# Variants of an antibody Fv against an OB-fold protein

The target was an OB-fold nucleic acid binding domain protein from Euryarchaeota.

Target sequence (residues cited without a prefix): MPDRFTKSPFKKVKIKEIPNEKYVSVVGAIIKKDRNDILLDDGTGQIEVVFGEDITFKEGDIVRVFGVAISGSLKGELIQDMSELDIKLYRESFDKIKSLYYK

Starting Fv (heavy chain H: and light chain L:, each numbered sequentially): VH: EVQLVQSGAEVKKPGSSVKVSCKASGGTFSRMAFSWVRQAPGQGLEWMGGISRFFETANYAQKFQGRVTITADESTSTAYMELSSLRSEDTAVYYCARSERAFYADIDSWGQGTLVTVSS VL: NFMLTQPHSVSESPGKTVTISCTRSSGSIGRYPVYWYQQRPGSAPTTVIYRHSERPSGVPDRFSGSIDSSSNSASLTISGLKTEDEADYYCQSFDSSTREVVFGGGTKLTVL

In silico complex, binder last:
């Protein structure tokens, strides 16, 4: 058990594993975009993400979304460009963080 | 500028398996996704399954679940489709189709096709 | 899965305009972007429209795609028809519940 009182409030999860009413982050491809709403797919499922304002990303972009799952959708709070993500490093860091938080 | 080159035609007996390759040149293979689509003589296009390299996921059409396996080898930039328990109805041209956008349904390029003939 | 229904065949004269429809049987046509593929006899398909209306590099601007929510359909429009446009045309979408790609049945375009 970590004794640190500073934890990330957003768990990295796969879309099919998103727990309701929790702070999460997901990485996915933008499948469809309607002004400030996107449909995100990470290979395990799809989820609609609603932002408070229009976003500049486009269909096909790979992004990381931070948000809160509410009633089968994600209320997006932050969106980041993942177009230059090192896939190997991301995979390694995802597994390491999951191990630390789920044990 | 991405090119997809598939392996050559094959003649197979019922009950055997076939593995078709699809070599991608150009682009970043780890961010690609691939679909496999077949076309029986005189028929339309039929999706078999797809993979996303980036998300390390595979999905298959229910019709082929249990008979098809789609894989990729990053070191050779090659996607593969293996279909087992072949029947005469599996005679078709098999296409690989590629997406540079990590999602197999966003097809922007097609291979030349591989004819697989299943006969006794 | 939903179905995508296309007319079996259409024909039109050179220089004219043709529209090929693609109607989704259940769920909204706008739920996933619609793609269009051209397949000439004996050849592999090529992508002519992706994401409802975008053209890949090298596809002439006389090819255009659109959707219509009221008829729950997508359309491929080819203006200024040329004899080389004679081909089979397929629409495609995606079923998020099954995670399967869905093709329409195809339309044979004859240019007379």
């Amino acid at each position: 058990m970590p004794d640190r009182f500073t934890k990330s409030p957003f768990k990295k999860v796969k879309i099919k594993e998103i727990p309701n009413e929790k702070y999460v982050s997901v990485v996915g491809a933008i499948i469809k975009k309607d002004r400030n709403d996107i449909l995100l797919d990470d290979g395990t499922g799809q989820i609609e993400v609603v932002f408070g304002e229009d976003i500049t990303f486009k269909e096909g972009d790979i992004v990381r979304v931070f948000g809160v799952a509410i009633s089968g959708s994600l209320k997006g709070e932050l969106i980041q460009d993942m177009s230059e993500l090192d896939i190997k490093l991301y995979r390694e860091s995802f597994d390491k963080i999951k191990s630390l938080y789920y044990k | 500028e991405v090119q997809l080159v598939q392996s050559g035609a094959e003649v197979k007996k019922p009950g055997s398996s076939v593995k078709v390759s699809c070599k991608a040149s150009g682009g970043t293979f780890s961010r690609m996704a691939f679909s496999w689509v077949r076309q029986a003589p005189g028929q339309g296009l039929e999706w078999m399954g797809g993979i996303s390299r980036f998300f390390e996921t595979a999905n298959y059409a229910q019709k082929f679940q249990g008979r098809v396996t789609i894989t990729a080898d990053e070191s050779t930039s090659t996607a593969y489709m293996e279909l087992s328990s072949l029947r005469s109805e599996d005679t078709a041209v098999y296409y690989c189709a590629r997406s540079e956008r990590a999602f197999y349904a966003d097809i922007d390029s097609w291979g030349q096709g591989t004819l697989v003939t299943v006969s006794s | 899965n939903f179905m995508l229904t296309q007319p079996h065949s259409v024909s039109e004269s050179p220089g004219k305009t043709v529209t090929i429809s693609c109607t989704r049987s259940s769920g909204s046509i706008g739920r996933y972007p619609v793609y269009w593929y051209q397949q000439r006899p004996g050849s592999a398909p090529t992508t002519v429209i992706y994401r409802h209306s975008e053209r890949p590099s090298g596809v002439p601007d006389r090819f255009s795609g659109s959707i219509d929510s009221s008829s729950n359909s997508a359309s491929l429009t080819i203006s200024g028809l040329k004899t080389e446009d004679e081909a089979d045309y397929y629409c495609q979408s995606f079923d998020s519940s099954t995670r399967e790609v869905v093709f329409g049945g195809g339309t044979k375009l004859t240019v007379l």

All structures and outcomes came from computational assessment of the interface, not from experiment.

## The light chain at Q46

L:Y32Q, in CDR-L1, outperformed the starting design in silico. The tyrosine had rested against target I31, whereas the glutamine formed a hydrogen bond with Q46, and H:F55 also gained contact with A29. Pairing one amide with another probably suited this polar spot. The variant became the template, the best design so far and the basis for further changes.

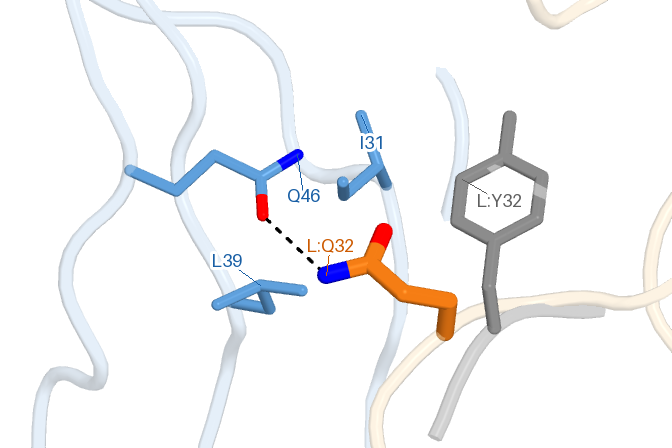
L:Y32Q near I31, L39 and Q46, with the old side chain in gray, the new one in orange and target residues in blue. In every panel, a dashed line is a polar contact in that particular model; the discussion ignores those that don't recur across predictions.

L:F94R, in CDR-L3, came out far behind the template in the prediction and was discarded. The phenylalanine had lain against Q46. With arginine the complex could not be modelled reliably, so no contacts were available to explain the drop.

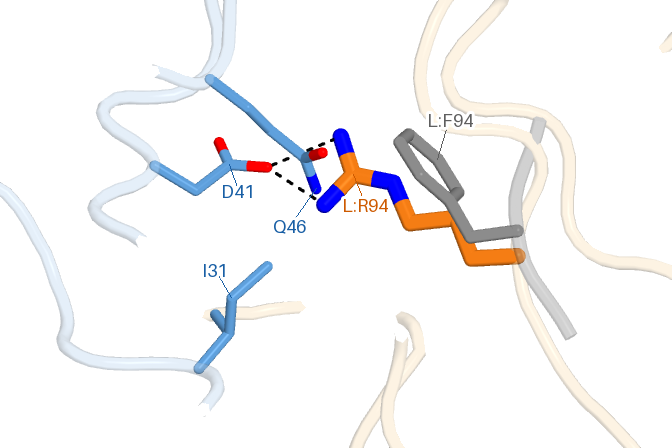
L:F94R with target I31, D41 and Q46.

## CDR-H3 and CDR-L2 at E59 and G60

H:R101H, in CDR-H3, made the Fv more likely to bind, by the model, and was carried forward. Both side chains sat against G60, and H:F55 lost its contact with A29, so the contacts did not explain the gain. A shorter, largely neutral residue may have been easier to accommodate than arginine.

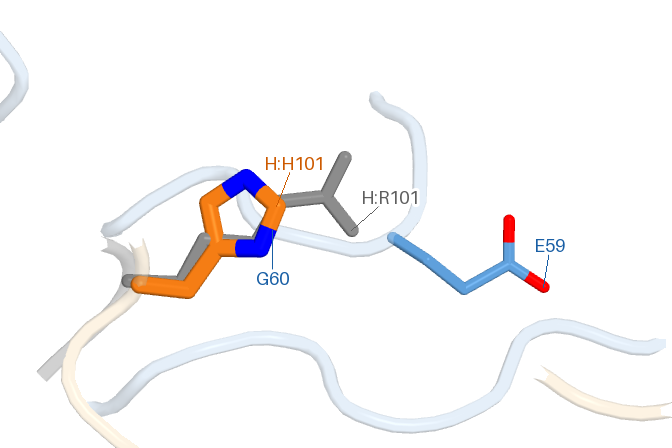
H:R101H beside target E59 and G60.

H:H101P performed about as well as the new template and was not adopted. Proline also met G60, although L:R99 lost its hydrogen bond to the G43 backbone. The imidazole ring therefore appeared dispensable.

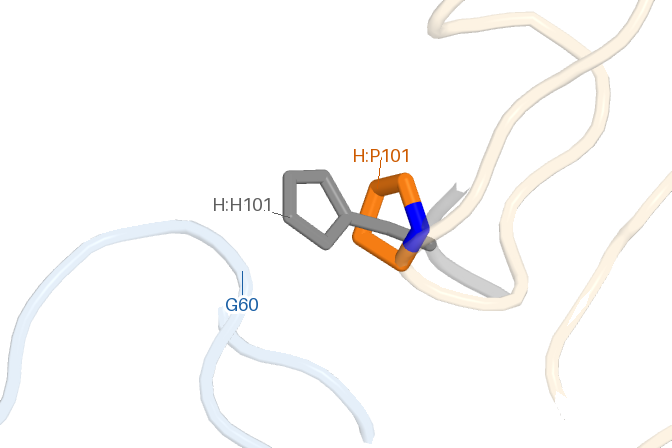
H:H101P next to target G60.

L:R51K, in CDR-L2, left the prediction essentially unchanged, and arginine stayed. Lysine remained against E59 but lacked the arginine's hydrogen bond to that residue's backbone, which suggested that the bond contributed little.

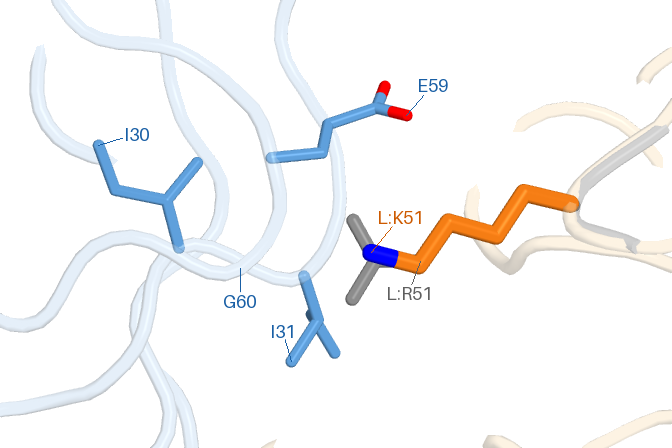
L:R51K with target I30, I31, E59 and G60.

L:R51F underperformed in silico and was dropped. The ring touched I31 and E59 without the backbone hydrogen bond, and neighboring L:H52 lost contact with K32. Since lysine had given up the same bond at no evident cost, the rigid bulk of the ring was the likelier cause.

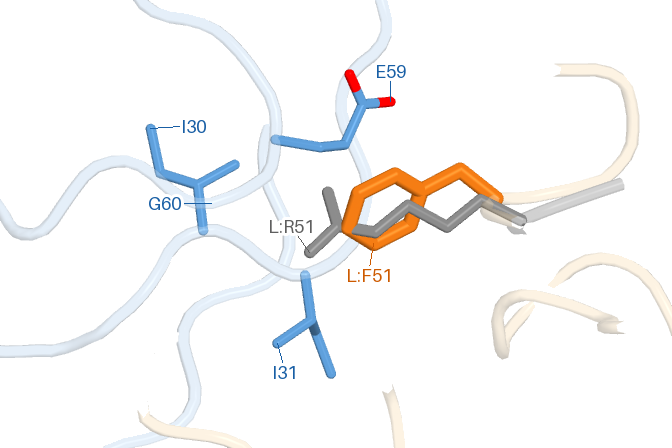
L:R51F among target I30, I31, E59 and G60.

## Around D41 to Q46, and K32

L:R99H, in CDR-L3, came out level with the template and was not retained. Arginine had formed a salt bridge with D41, hydrogen-bonded to the G43 backbone and lain along G43 and T44. Histidine hydrogen-bonded to D41 and contacted G43 and G45, while H:N59 picked up a bond to the G43 backbone and H:F55 regained A29. These contacts may have offset the lost charge pair.

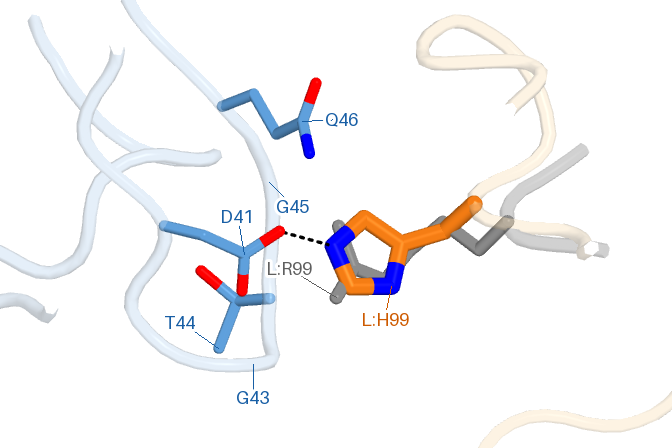
L:R99H with target D41, G43, T44, G45 and Q46.

H:T57V + L:H52D made no appreciable difference in silico, and neither change was kept. In CDR-H2, valine met G43 as the similarly sized threonine had. In CDR-L2, aspartate turned a simple contact with K32 into a salt bridge. Such pairs often gain little when they compete with water, although the effects of the two changes were not separated.

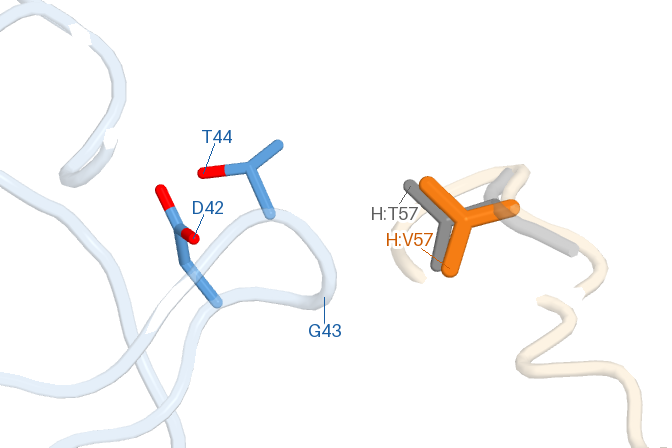
H:T57V beside target D42, G43 and T44.

With L:Q32S, the Fv was less likely to bind, by the model, so glutamine remained. Serine only grazed Q46, the hydrogen bond disappeared, and L:H52 lost contact with K32. The position seemed to need a polar side chain long enough to reach its partner.

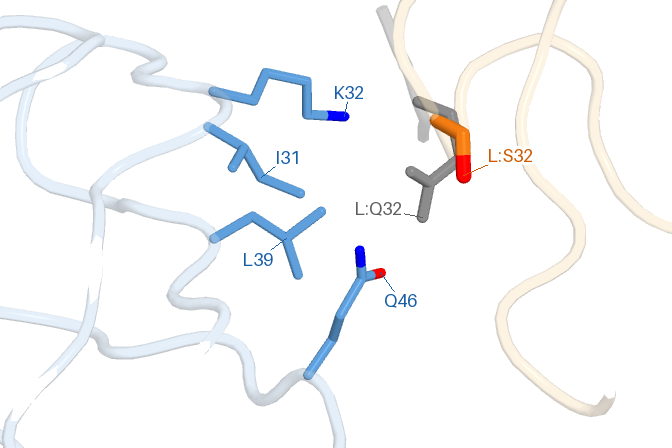
L:Q32S with target I31, K32, L39 and Q46.

## The E59 loop and the R91 helix

H:H101Q matched the template in the prediction, and histidine was kept. Glutamine lay against G60 like every other residue tried there. The similar results for histidine, proline and glutamine suggested that removing arginine's length or charge mattered more than the choice of replacement.

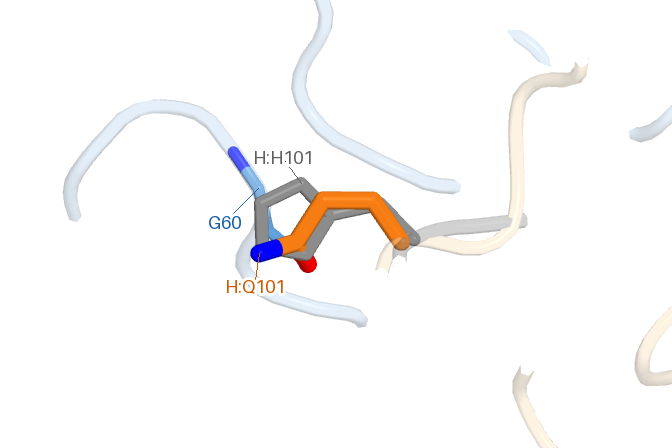
H:H101Q next to target G60.

H:R53I + L:R51G came out ahead in the prediction and became the template. In CDR-H2, H:I53 preserved the hydrogen bond from its backbone to R91, while L:G51 gave up the interactions with E59 and had no persistent partner. H:F54 and H:F55 both gained contact with Y90, H:F55 reached A29, and H:R31 lost its bond to the S83 backbone. Removing a positive charge near R91 may have helped the aromatic pair settle against the helix, but neither change was tested alone, so the credit belonged to the combination.

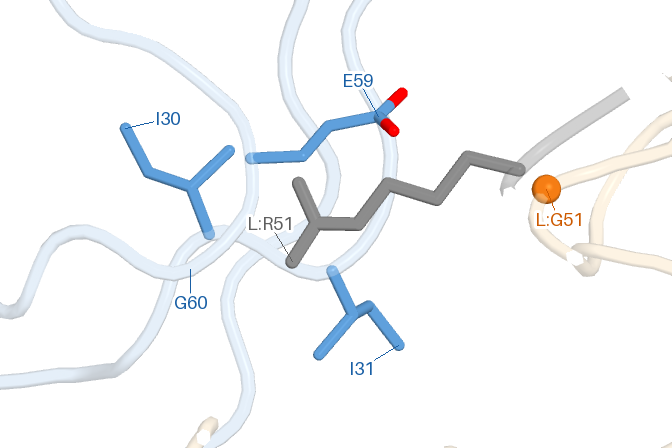
L:R51G with target I30, I31, E59 and G60.

## Between D41 and Y90

H:A102S, in CDR-H3, underperformed this template in silico and was set aside. Alanine had only brushed I62, whereas serine contacted D41 and hydrogen-bonded to it, and the Fv shifted on the target. H:R31 gained bonds to the S83 and L85 backbones and H:F55 met D41, but H:F55 lost V27, and both it and H:F54 lost Y90. The added polar contacts apparently did not repay the lost hydrophobic ones.

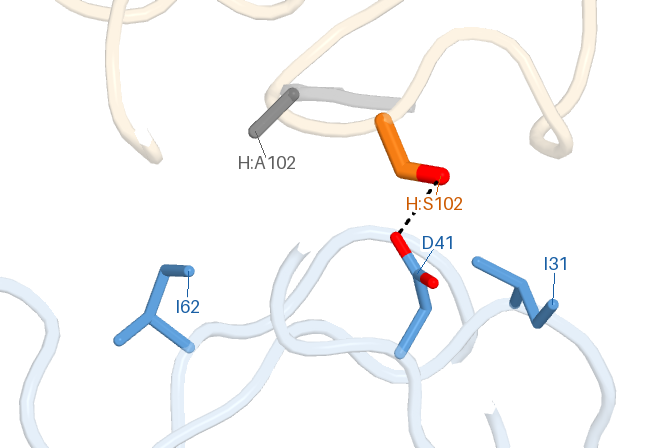
H:A102S with target I31, D41 and I62.

H:F54I + H:F55Y, in CDR-H2, fell behind in the prediction, and both phenylalanines were retained. H:F54 had nestled among I62, I87, Y90 and R91, while isoleucine leaned only on I87 and bonded to R91 through its backbone. H:F55 had covered V27, G28, A29, D42 and Y90, while tyrosine lay at D42 and G43 and hydrogen-bonded to the D41 backbone. H:R31 gained contacts with S83, L85 and I87. Poorer coverage of the nonpolar surface was a plausible cause, though it could not be assigned to either change.

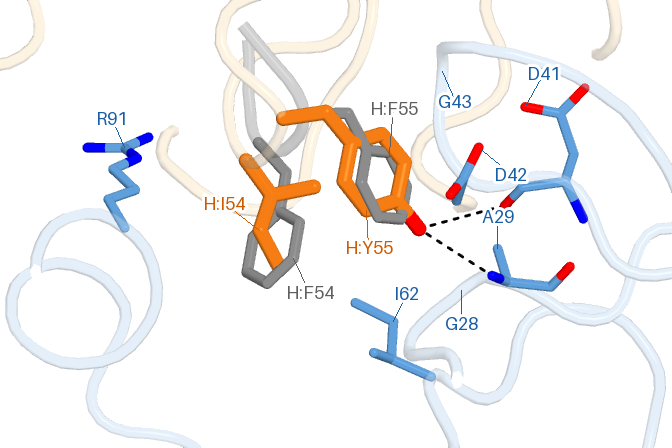
H:F54I + H:F55Y with target G28, A29, D41, D42, G43, I62 and R91.

## The third CDR loops and the helical edge

L:F94T was on a par with the template in silico and was not taken forward. Threonine scarcely reached Q46, where the ring had rested. H:R31 gained bonds to the S83 and L85 backbones and H:E56 lay against R91, while H:F55 lost A29. The ring thus seemed replaceable, which implied that the earlier result with arginine reflected that residue's charge or length.

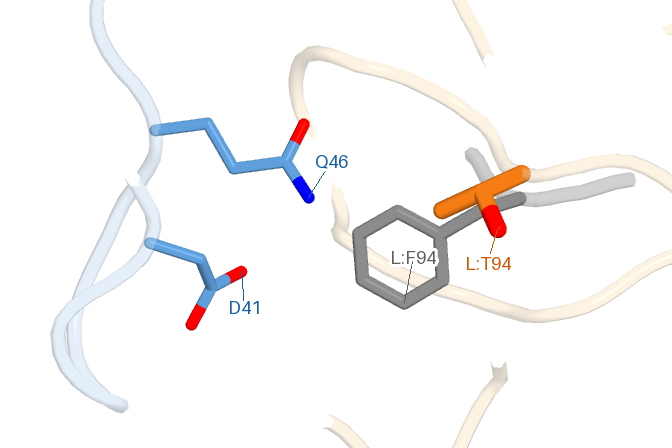
L:F94T beside target D41 and Q46.

H:F103R, in CDR-H3, made the Fv far less likely to bind, by the model, and was rejected. Arginine kept the ring's contacts with I31 and D41 and added a salt bridge to D41. However, H:F54 and H:F55 lost Y90 and L:P33 lost K32, while H:R31 gained contacts with M82, S83 and I87. A charged group probably covered I31 less well than an aromatic ring and disturbed the surrounding fit.

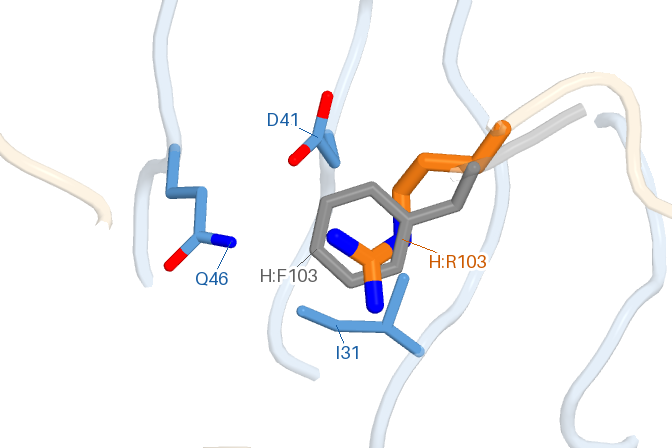
H:F103R with target I31, D41 and Q46.

H:E56T + L:R99Y neither gained nor lost appreciably in the prediction, and the template stood. In CDR-H2, threonine gave up the glutamate's salt bridge with R91 and its contacts with K98 and Y102, keeping only a marginal approach to R91. In CDR-L3, tyrosine replaced the D41 salt bridge with a hydrogen bond, preserved the interactions with G43 and T44, and added G45. Both changes may have been neutral, or their effects may have cancelled.

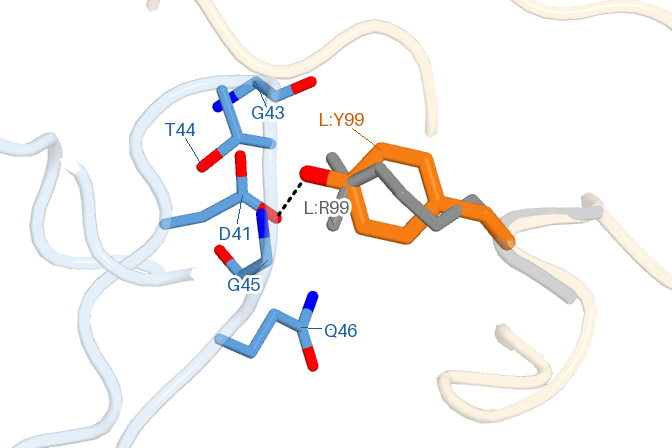
L:R99Y with target D41, G43, T44, G45 and Q46.

## The interface as a whole

The best design carried L:Y32Q + H:R101H + H:R53I + L:R51G. It far outperformed the starting Fv in silico, and its interface was predicted with confidence.

Final sequence: VH: EVQLVQSGAEVKKPGSSVKVSCKASGGTFSRMAFSWVRQAPGQGLEWMGGISIFFETANYAQKFQGRVTITADESTSTAYMELSSLRSEDTAVYYCARSEHAFYADIDSWGQGTLVTVSS VL: NFMLTQPHSVSESPGKTVTISCTRSSGSIGRQPVYWYQQRPGSAPTTVIYGHSERPSGVPDRFSGSIDSSSNSASLTISGLKTEDEADYYCQSFDSSTREVVFGGGTKLTVL

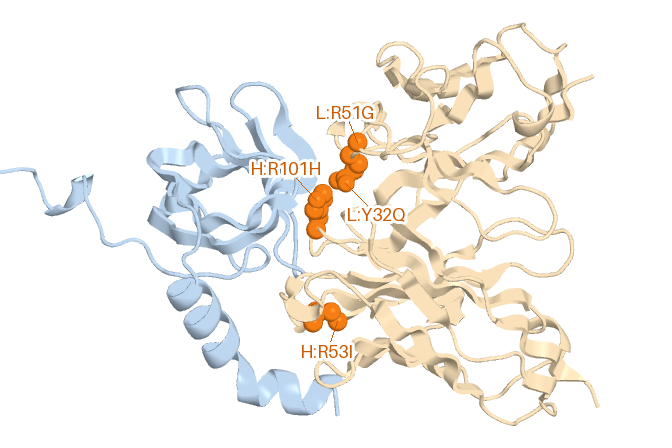
The whole final complex, with the target in pale blue, the Fv in pale orange and side chains that differ from the start as orange spheres.

The predictions favored an aromatic center, with H:F54 against I62, I87, Y90 and R91, H:F55 across V27 to A29, D42 and Y90, and H:F103 over I31 and D41. Every variant in which the CDR-H2 pair was seen to lose Y90 fell behind. Around this center they favored glutamine at L:32 to reach Q46, a largely neutral residue at H:101, and isoleucine at H:53 together with glycine at L:51. At L:99, arginine, histidine and tyrosine all bonded to D41 and appeared acceptable, the last tested only in a pair.

The model disfavored arginine at L:94 and H:103, phenylalanine at L:51, and serine at L:32 and H:102. In particular, a new hydrogen bond or salt bridge to D41 did not pay when it came at the expense of hydrophobic contact.